The target was a HIT domain-containing protein from Actinomycetes: MASVFSKIITGDLPARFVYRDKTCVAFLSIEPLRYGHTLVVPVEEVDKWTDLDPQTWTHLNEVALEIGEAIKNAYDTPRTGYVIAGFDVPHTHIHLFPTEKMEEYDFAKAYAAEDTDDAAMDEAAARIRQHLGTNEDGYRED

The starting design was a 63-residue minibinder: RVLTPDEEPYARYLRALREFAAEADSREEAKRIARRLFRYALGSKVVGVYRAAFEQVMRELDQ

Predicted complex (target, then binder):
């Protein structure tokens, strides 16, 4: 069965997209470490990032760099966190989140999905899209 | 079967919810999964369509 992220990519499941191209997408985590927590996900369903094509890996990280800058500027934090874990969904995804201290790198302290505030989630997507110049589907509007 | 524009997102989402719910180890886990996946829909302009599918799956899980 296709992963939850593949279903989001195909449009069977919705998400708050902030970026989209032919190779990858980015959308908000529903269990954020902090609001603005974004997942960068290749369209190709590859479980472990060490098994990606080098070209896909390179593009994924070029996108992650741009989104990471957008997150830092949207939230005015000194850093954007970058983590690949990969144990919960067998589809490569880079976690990007605004951060200012080491203690925030703790998935046990993430918001549970039911505890997130919808207005804060909508605002997070809107801020990041504004910094990227993307629409609600994640496509650039230039 | 040919779906109308409003029926296509409902049918696709309902099918996806049912598939993930069927992978769960218990009814309570299936409900937890469905609730989590509905959180992805809350930012949508057509959230009402996704809510109808979510409520349908929750009814099925209560049977």
């Amino acid at each position: 069965m296709a992963s939850v992220f593949s279903k989001i990519i195909t449009g069977d499941l919705p998400a708050r997209f902030v970026y989209r191209d032919k190779t990858c997408v980015a959308f908000l985590s529903i269990e954020p470490l902090r609001y603005g927590h974004t997942l960068v996900v290749p369209v190709e369903e590859v479980d472990k990032w060490t098994d990606l094509d080098p070209q896909t890996w390179t593009h994924l990280n070029e996108v992650a760099l741009e989104i990471g800058e957008a997150i830092k500027n949207a939230y005015d934090t000194p850093r954007t966190g970058y983590v690949i874990a990969g144990f919960d969904v067998p589809h490569t995804h880079i976690h990007l989140f605004p951060t200012e201290k080491m203690e925030e790198y703790d998935f046990a302290k993430a918001y549970a999905a039911e505890d997130t505030d919808d207005a804060a989630m909508d605002e997070a997507a809107a801020r990041i899209r504004q910094h990227l110049g993307t629409n609600e589907d994640g496509y650039r509007e230039d | 079967r040919v779906l109308t524009p409003d029926e296509e997102p409902y049918a696709r989402y309902l099918r996806a919810l049912r598939e993930f719910a069927a992978e769960a180890d218990s009814r309570e886990e299936a409900k937890r999964i469905a609730r989590r996946l509905f959180r992805y829909a809350l930012g949508s302009k057509v959230v009402g369509v996704y809510r109808a599918a979510f409520e349908q799956v929750m009814r099925e899980l209560d049977q």

The site included the target's N-terminal stretch, from Met1 to Ala15, together with Phe27, Ile30, Glu31 and residues around Asp118. The binder met it mainly through helices 1 and 2. All structures and binding effects reported here were predicted, not measured. Each round mutated the baseline, the best design up to that point.

## Round 1: E19W

Against the target, E19W made for a far worse predicted binder. Glu19 in helix 1 had formed a salt bridge with target Lys7, which neutral tryptophan cannot do. The mutant could not be placed confidently, so lost charge and added bulk both remained possible causes.

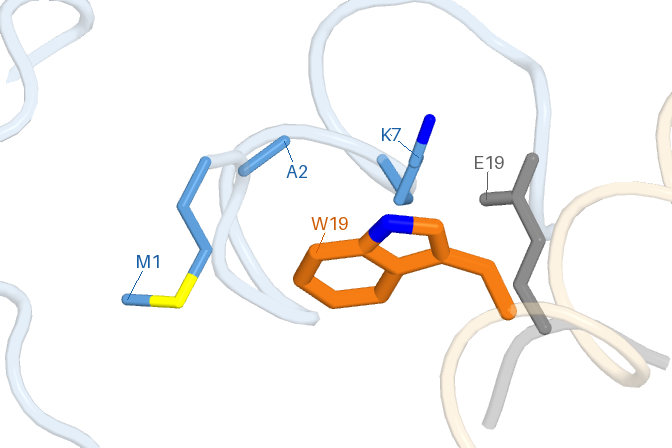
E19W near target Met1, Ala2 and Lys7, with the old side chain gray, the new one orange and target residues blue. Throughout, dashed lines are the polar contacts of just the one model drawn; only those that persist from model to model count as bonds in the text.

## Round 2: R36K, L37K, A41G

With R36K, L37K and A41G in place, predicted binding fell. Lys36 kept the salt bridge to target Glu31, but Lys37 set a charged residue against hydrophobic target Val4, and glycine may have loosened helix 2. Binder Tyr40 also lost contact with target Ala15 and Phe27.

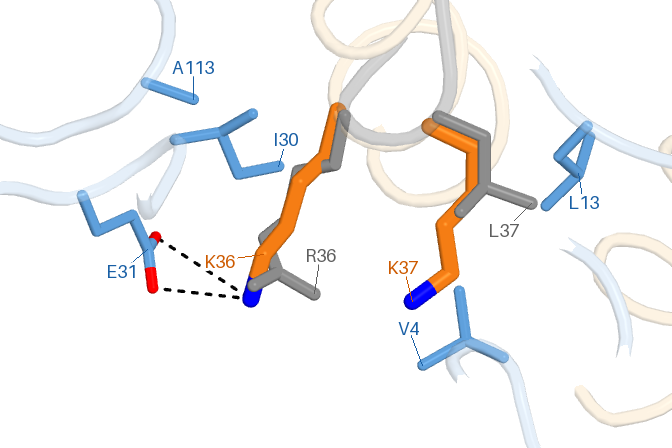
R36K and L37K near target Val4, Ile30 and Glu31.

## Round 3: R12K, E23K, Y50M

With R12K, E23K and Y50M installed, the binder proved inferior in the prediction. Arg12 had formed a hydrogen bond to the target's Thr10 backbone and a salt bridge to its Asp12. Lysine made neither, a plausible cause, since Lys23 and Met50 still touched target Met1 and Pro14, respectively.

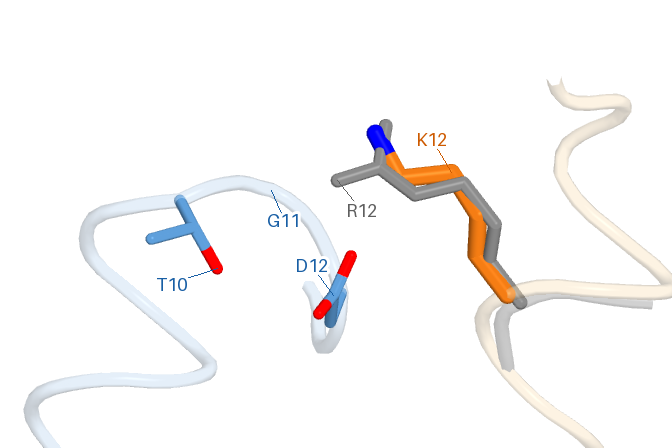
R12K near target Thr10, Gly11 and Asp12.

## Round 4: F20Y, L37M

F20Y and L37M made for a much weaker predicted binder. Phe20 had rested against target Met1, Ser3, Val4 and Lys7, with Leu37 also on Val4. The added hydroxyl or the more flexible methionine may have disturbed this patch, but no reliable pose emerged.

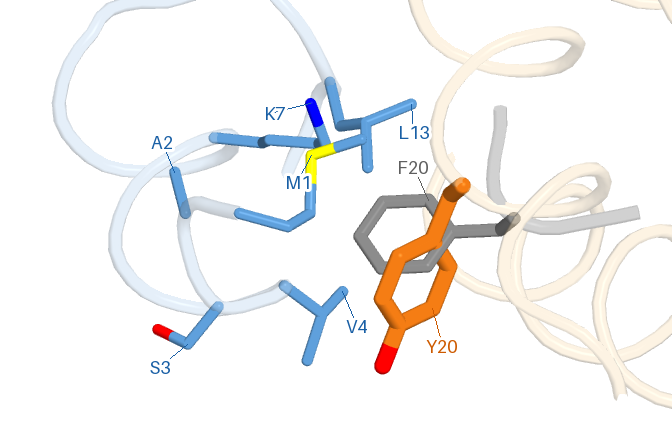
F20Y near target Met1, Ser3, Val4 and Lys7.

## Round 5: R12H, R36V, Y40F

With R12H, R36V and Y40F in place, computed binding dropped sharply. The mutations removed the arginines paired with target Asp12 and Glu31, and the hydroxyl of a ring lying against target Ile8, Ala15, Phe27 and Ile30. The mutant's placement was too uncertain to interpret.

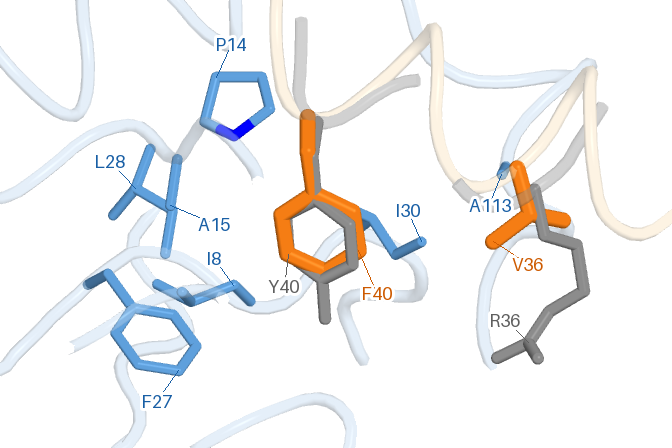
Y40F and R36V near target Ile8, Ala15, Phe27 and Ile30.

## Round 6: R12Y, F20L

Once R12Y and F20L were installed, the binder was predicted to be far inferior. Tyr12 touched target Asp12 without arginine's polar bonds, and the smaller Leu20 reached target Val4 and Lys7 but no longer Met1 or Ser3.

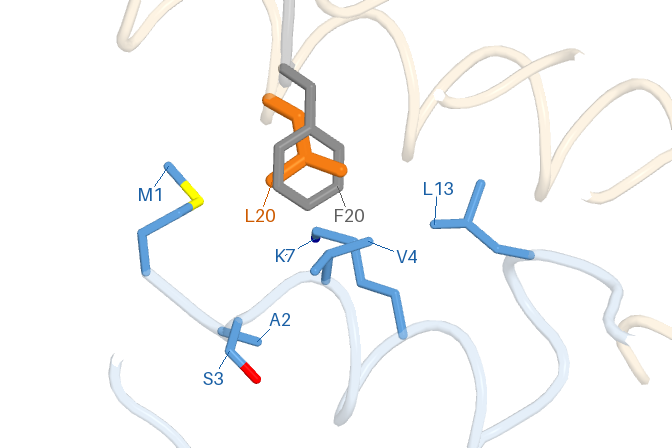
F20L near target Met1, Ser3, Val4 and Lys7.

## Round 7: Y40W, K45A

Y40W and K45A made for a worse modelled binder. The larger ring added contacts with target Val4 and Phe5, but alanine gave up the loop's salt bridge to target Glu136. Binder Arg39 and Leu42 also lost some packing, perhaps because tryptophan shifted helix 2.

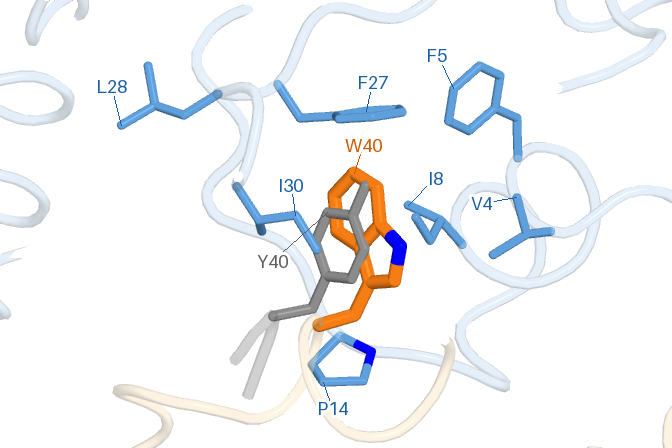
Y40W near target Val4, Phe5, Ile8 and Phe27.

## Round 8: L42M, V57A

With L42M and V57A in place, predicted binding rose, and this design became the baseline. Met42 lay against target Asp118 as leucine had, while position 57 in helix 3 made no lasting target contact before or after. The contacts did not explain the gain.

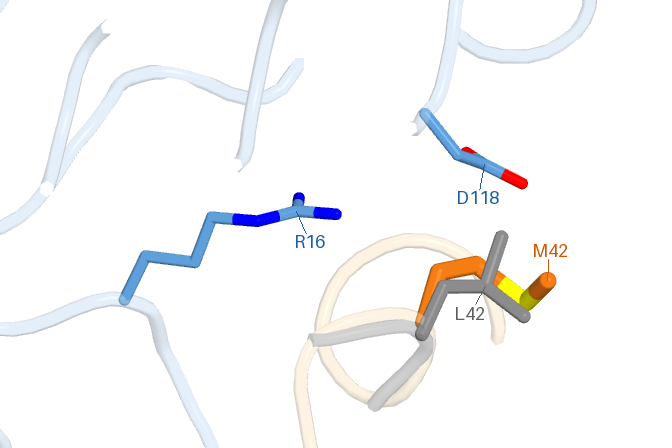
L42M near target Arg16 and Asp118.

## Round 9: R35Y, R39K

With R35Y and R39K installed, the binder proved roughly equivalent in the prediction, and neither was retained. Lys39 preserved the salt bridge to target Asp118 and a hydrogen bond to Thr116, though it lost arginine's bonds to the target backbone. Position 35 still had no steady partner.

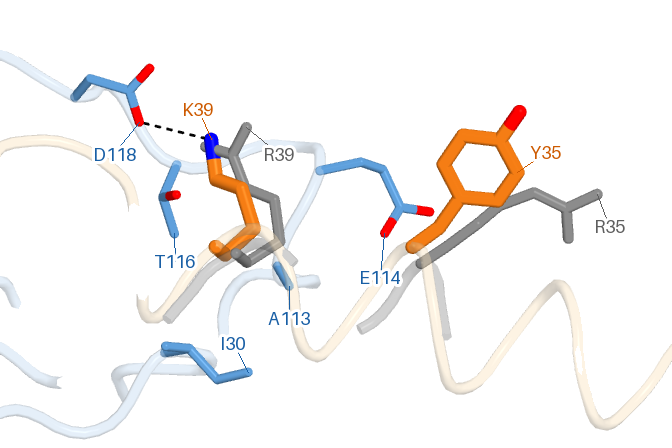
R39K and R35Y near target Ala113, Thr116 and Asp118.

## Round 10: Y13F, R35Y, R39K

Together, Y13F, R35Y and R39K made for a better predicted binder, and all were carried forward. Only Y13F distinguished this design from the previous round's. Phe13 covered target Leu13 and Pro14 as tyrosine had, suggesting that this nonpolar surface preferred a ring without a hydroxyl. Tyr35 also now reached target Glu114.

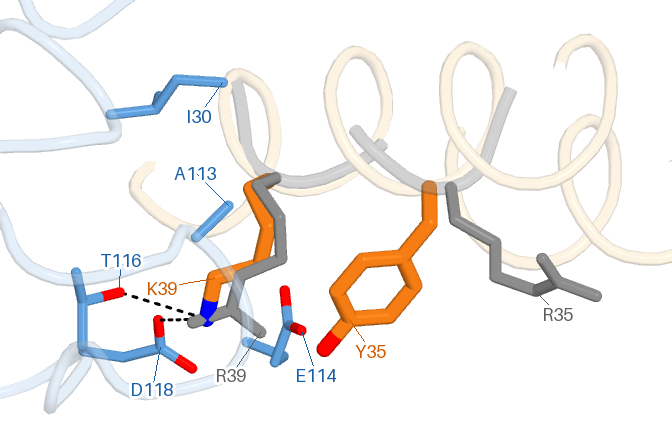
R39K and R35Y near target Glu114, Thr116 and Asp118.

## Round 11: R12H, K39W, K45N

With R12H, K39W and K45N in place, expected binding fell steeply. Salt bridges to target Asp12, Asp118 and Glu136 all disappeared. His12 formed a hydrogen bond to target Asp12 and Trp39 lay against target Ala113 and Glu114, but these apparently could not replace the charge pairs.

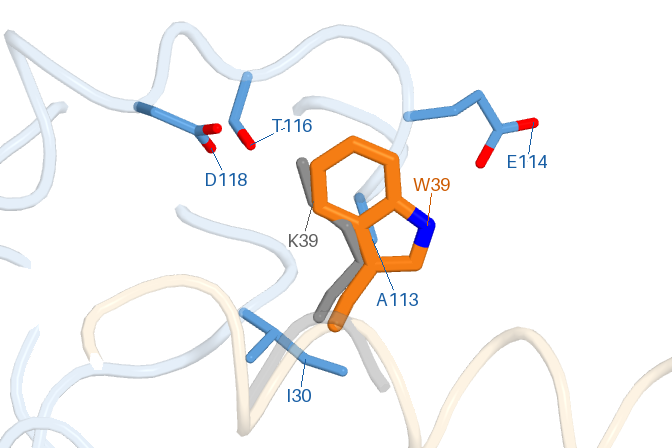
K39W near target Ala113, Glu114 and Asp118.

## Round 12: E19R, K39F, Y50F

With E19R, K39F and Y50F installed, the modelled binder was far inferior. No dependable pose was found. Arg19 would put a like charge near target Lys7, and Phe39 could not pair with target Asp118. Y50F removed a hydroxyl from the ring that had touched target Pro14.

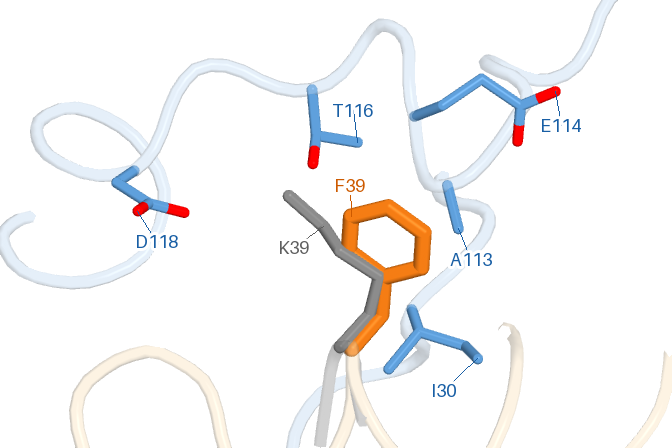
K39F near target Ala113, Thr116 and Asp118.

## Round 13: E23Q

E23Q left predicted binding essentially unchanged and was not kept. Glutamine touched target Met1 as glutamate had, so a negative charge seemed unnecessary at this position in helix 1.

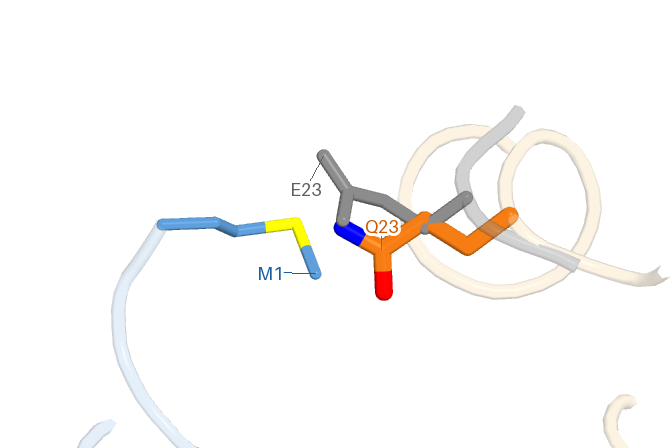
E23Q near target Met1.

## Round 14: V49I

With V49I in place, computed binding stayed about level, and the baseline stood. Neither side chain at this helix 3 position engaged the target steadily.

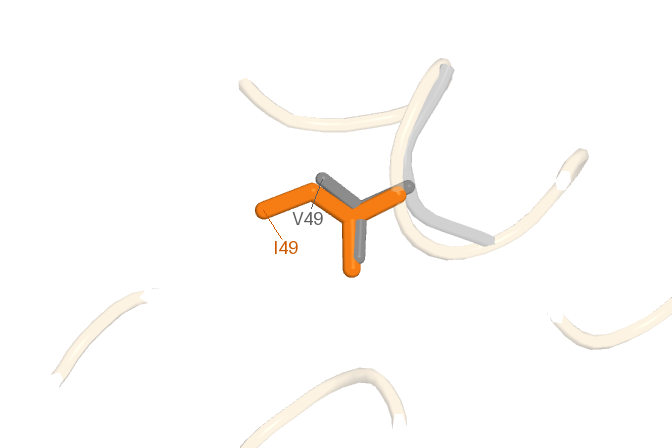
V49I, with no target residue close enough to draw.

## Round 15: R12K, F20V, Y35N

Carrying R12K, F20V and Y35N, the binder was predicted to be inferior. Lys12 again missed arginine's polar bonds, the short Val20 lost target Met1, Val4 and Lys7, and Asn35 no longer reached target Glu114. Any of these losses could have contributed.

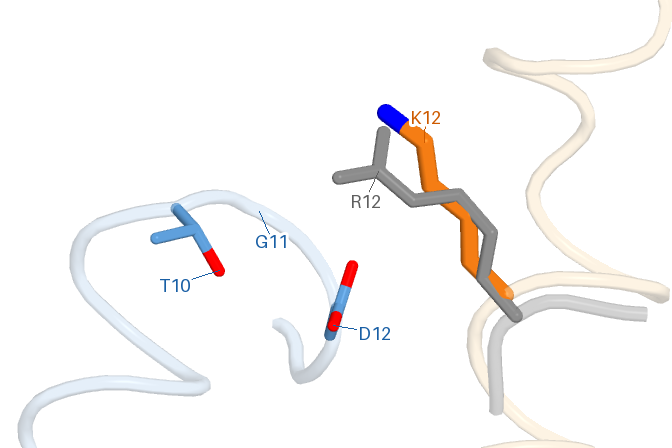
R12K near target Thr10, Gly11 and Asp12.

## Round 16: F13Y, F20M, A41K

F13Y, F20M and A41K made for a far worse predicted binder. The hydroxyl returned at position 13, and Met20 lost contact with target Met1. Lys41 gained a salt bridge to target Asp118, but Lys39 lost its hydrogen bond to target Thr116, possibly through competition between the lysines.

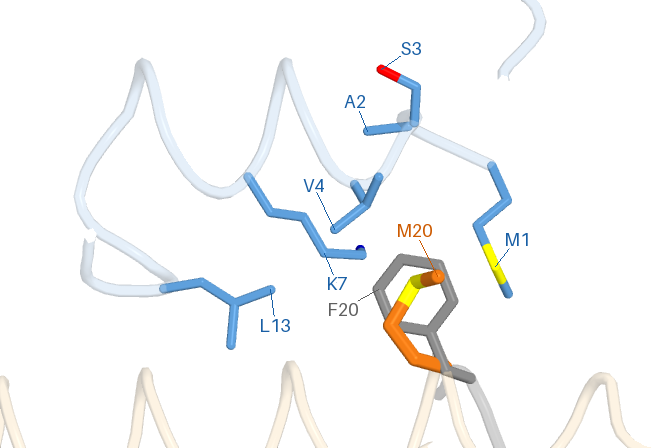
F20M near target Met1, Val4 and Lys7.

## Round 17: P9R

With P9R in place, predicted binding rose, giving a new baseline. Neither residue made lasting contact with the target. Removing proline may have steadied helix 1, or the positive charge may have suited the acidic target at a distance.

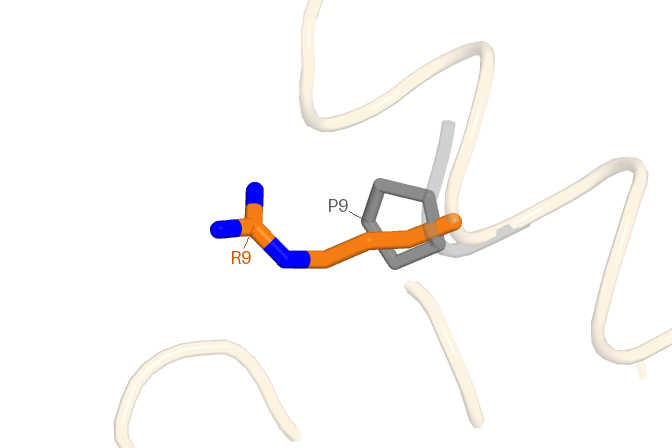
P9R, with no target residue close enough to draw.

## Round 18: F20Y, E23M, M42Y

With F20Y, E23M and M42Y installed, the binder proved far inferior in the prediction. Tyr20 made a hydrogen bond to the backbone of target Val4 but stopped packing against that residue and Ser3, perhaps a poor exchange. Met23 and Tyr42 kept their respective contacts with target Met1 and Asp118.

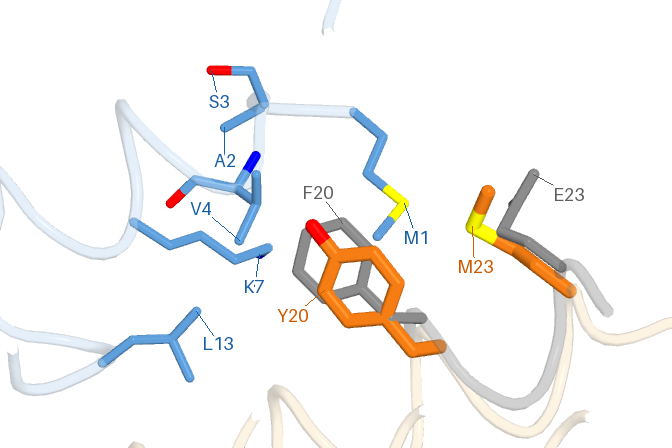
F20Y and E23M near target Met1, Ser3, Val4 and Lys7.

## The final design

The best design came from round 17 and carried P9R, Y13F, R35Y, R39K, L42M and V57A. It was predicted to bind far better than the starting design, with a confidently modelled interface.

Its sequence was: RVLTPDEERYARFLRALREFAAEADSREEAKRIAYRLFKYAMGSKVVGVYRAAFEQAMRELDQ

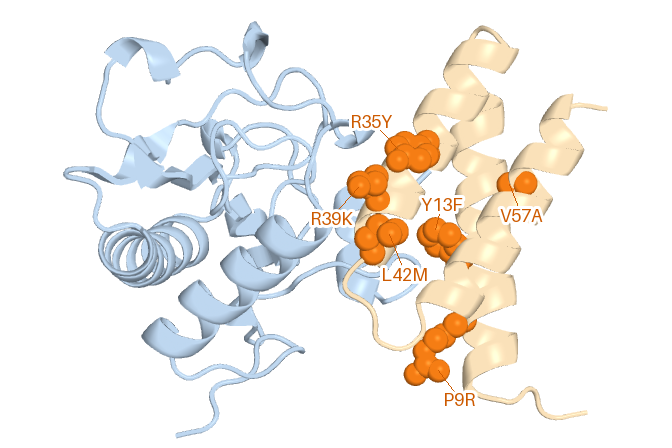
The final complex, with the target pale blue, the binder pale orange and side chains differing from the start as orange spheres.

The predictions favored aromatic rings on the target's nonpolar patches: binder Phe13 on Leu13 and Pro14, Phe20 on Met1 and Val4, and Tyr40 on Ile8, Ala15, Phe27 and Ile30. Around these they favored complementary charges, with binder Arg12 facing Asp12, Glu19 facing Lys7, Arg36 facing Glu31, and lysine or arginine at position 39 facing Asp118. Glutamine was tolerated at binder position 23, and arginine was preferred to proline at position 9.

They argued against tryptophan at position 19, aromatic residues at 39, and every tested replacement of Arg12, Phe20 or Tyr40. Except for E19W, those mutations came with others, so their individual costs remained inferences.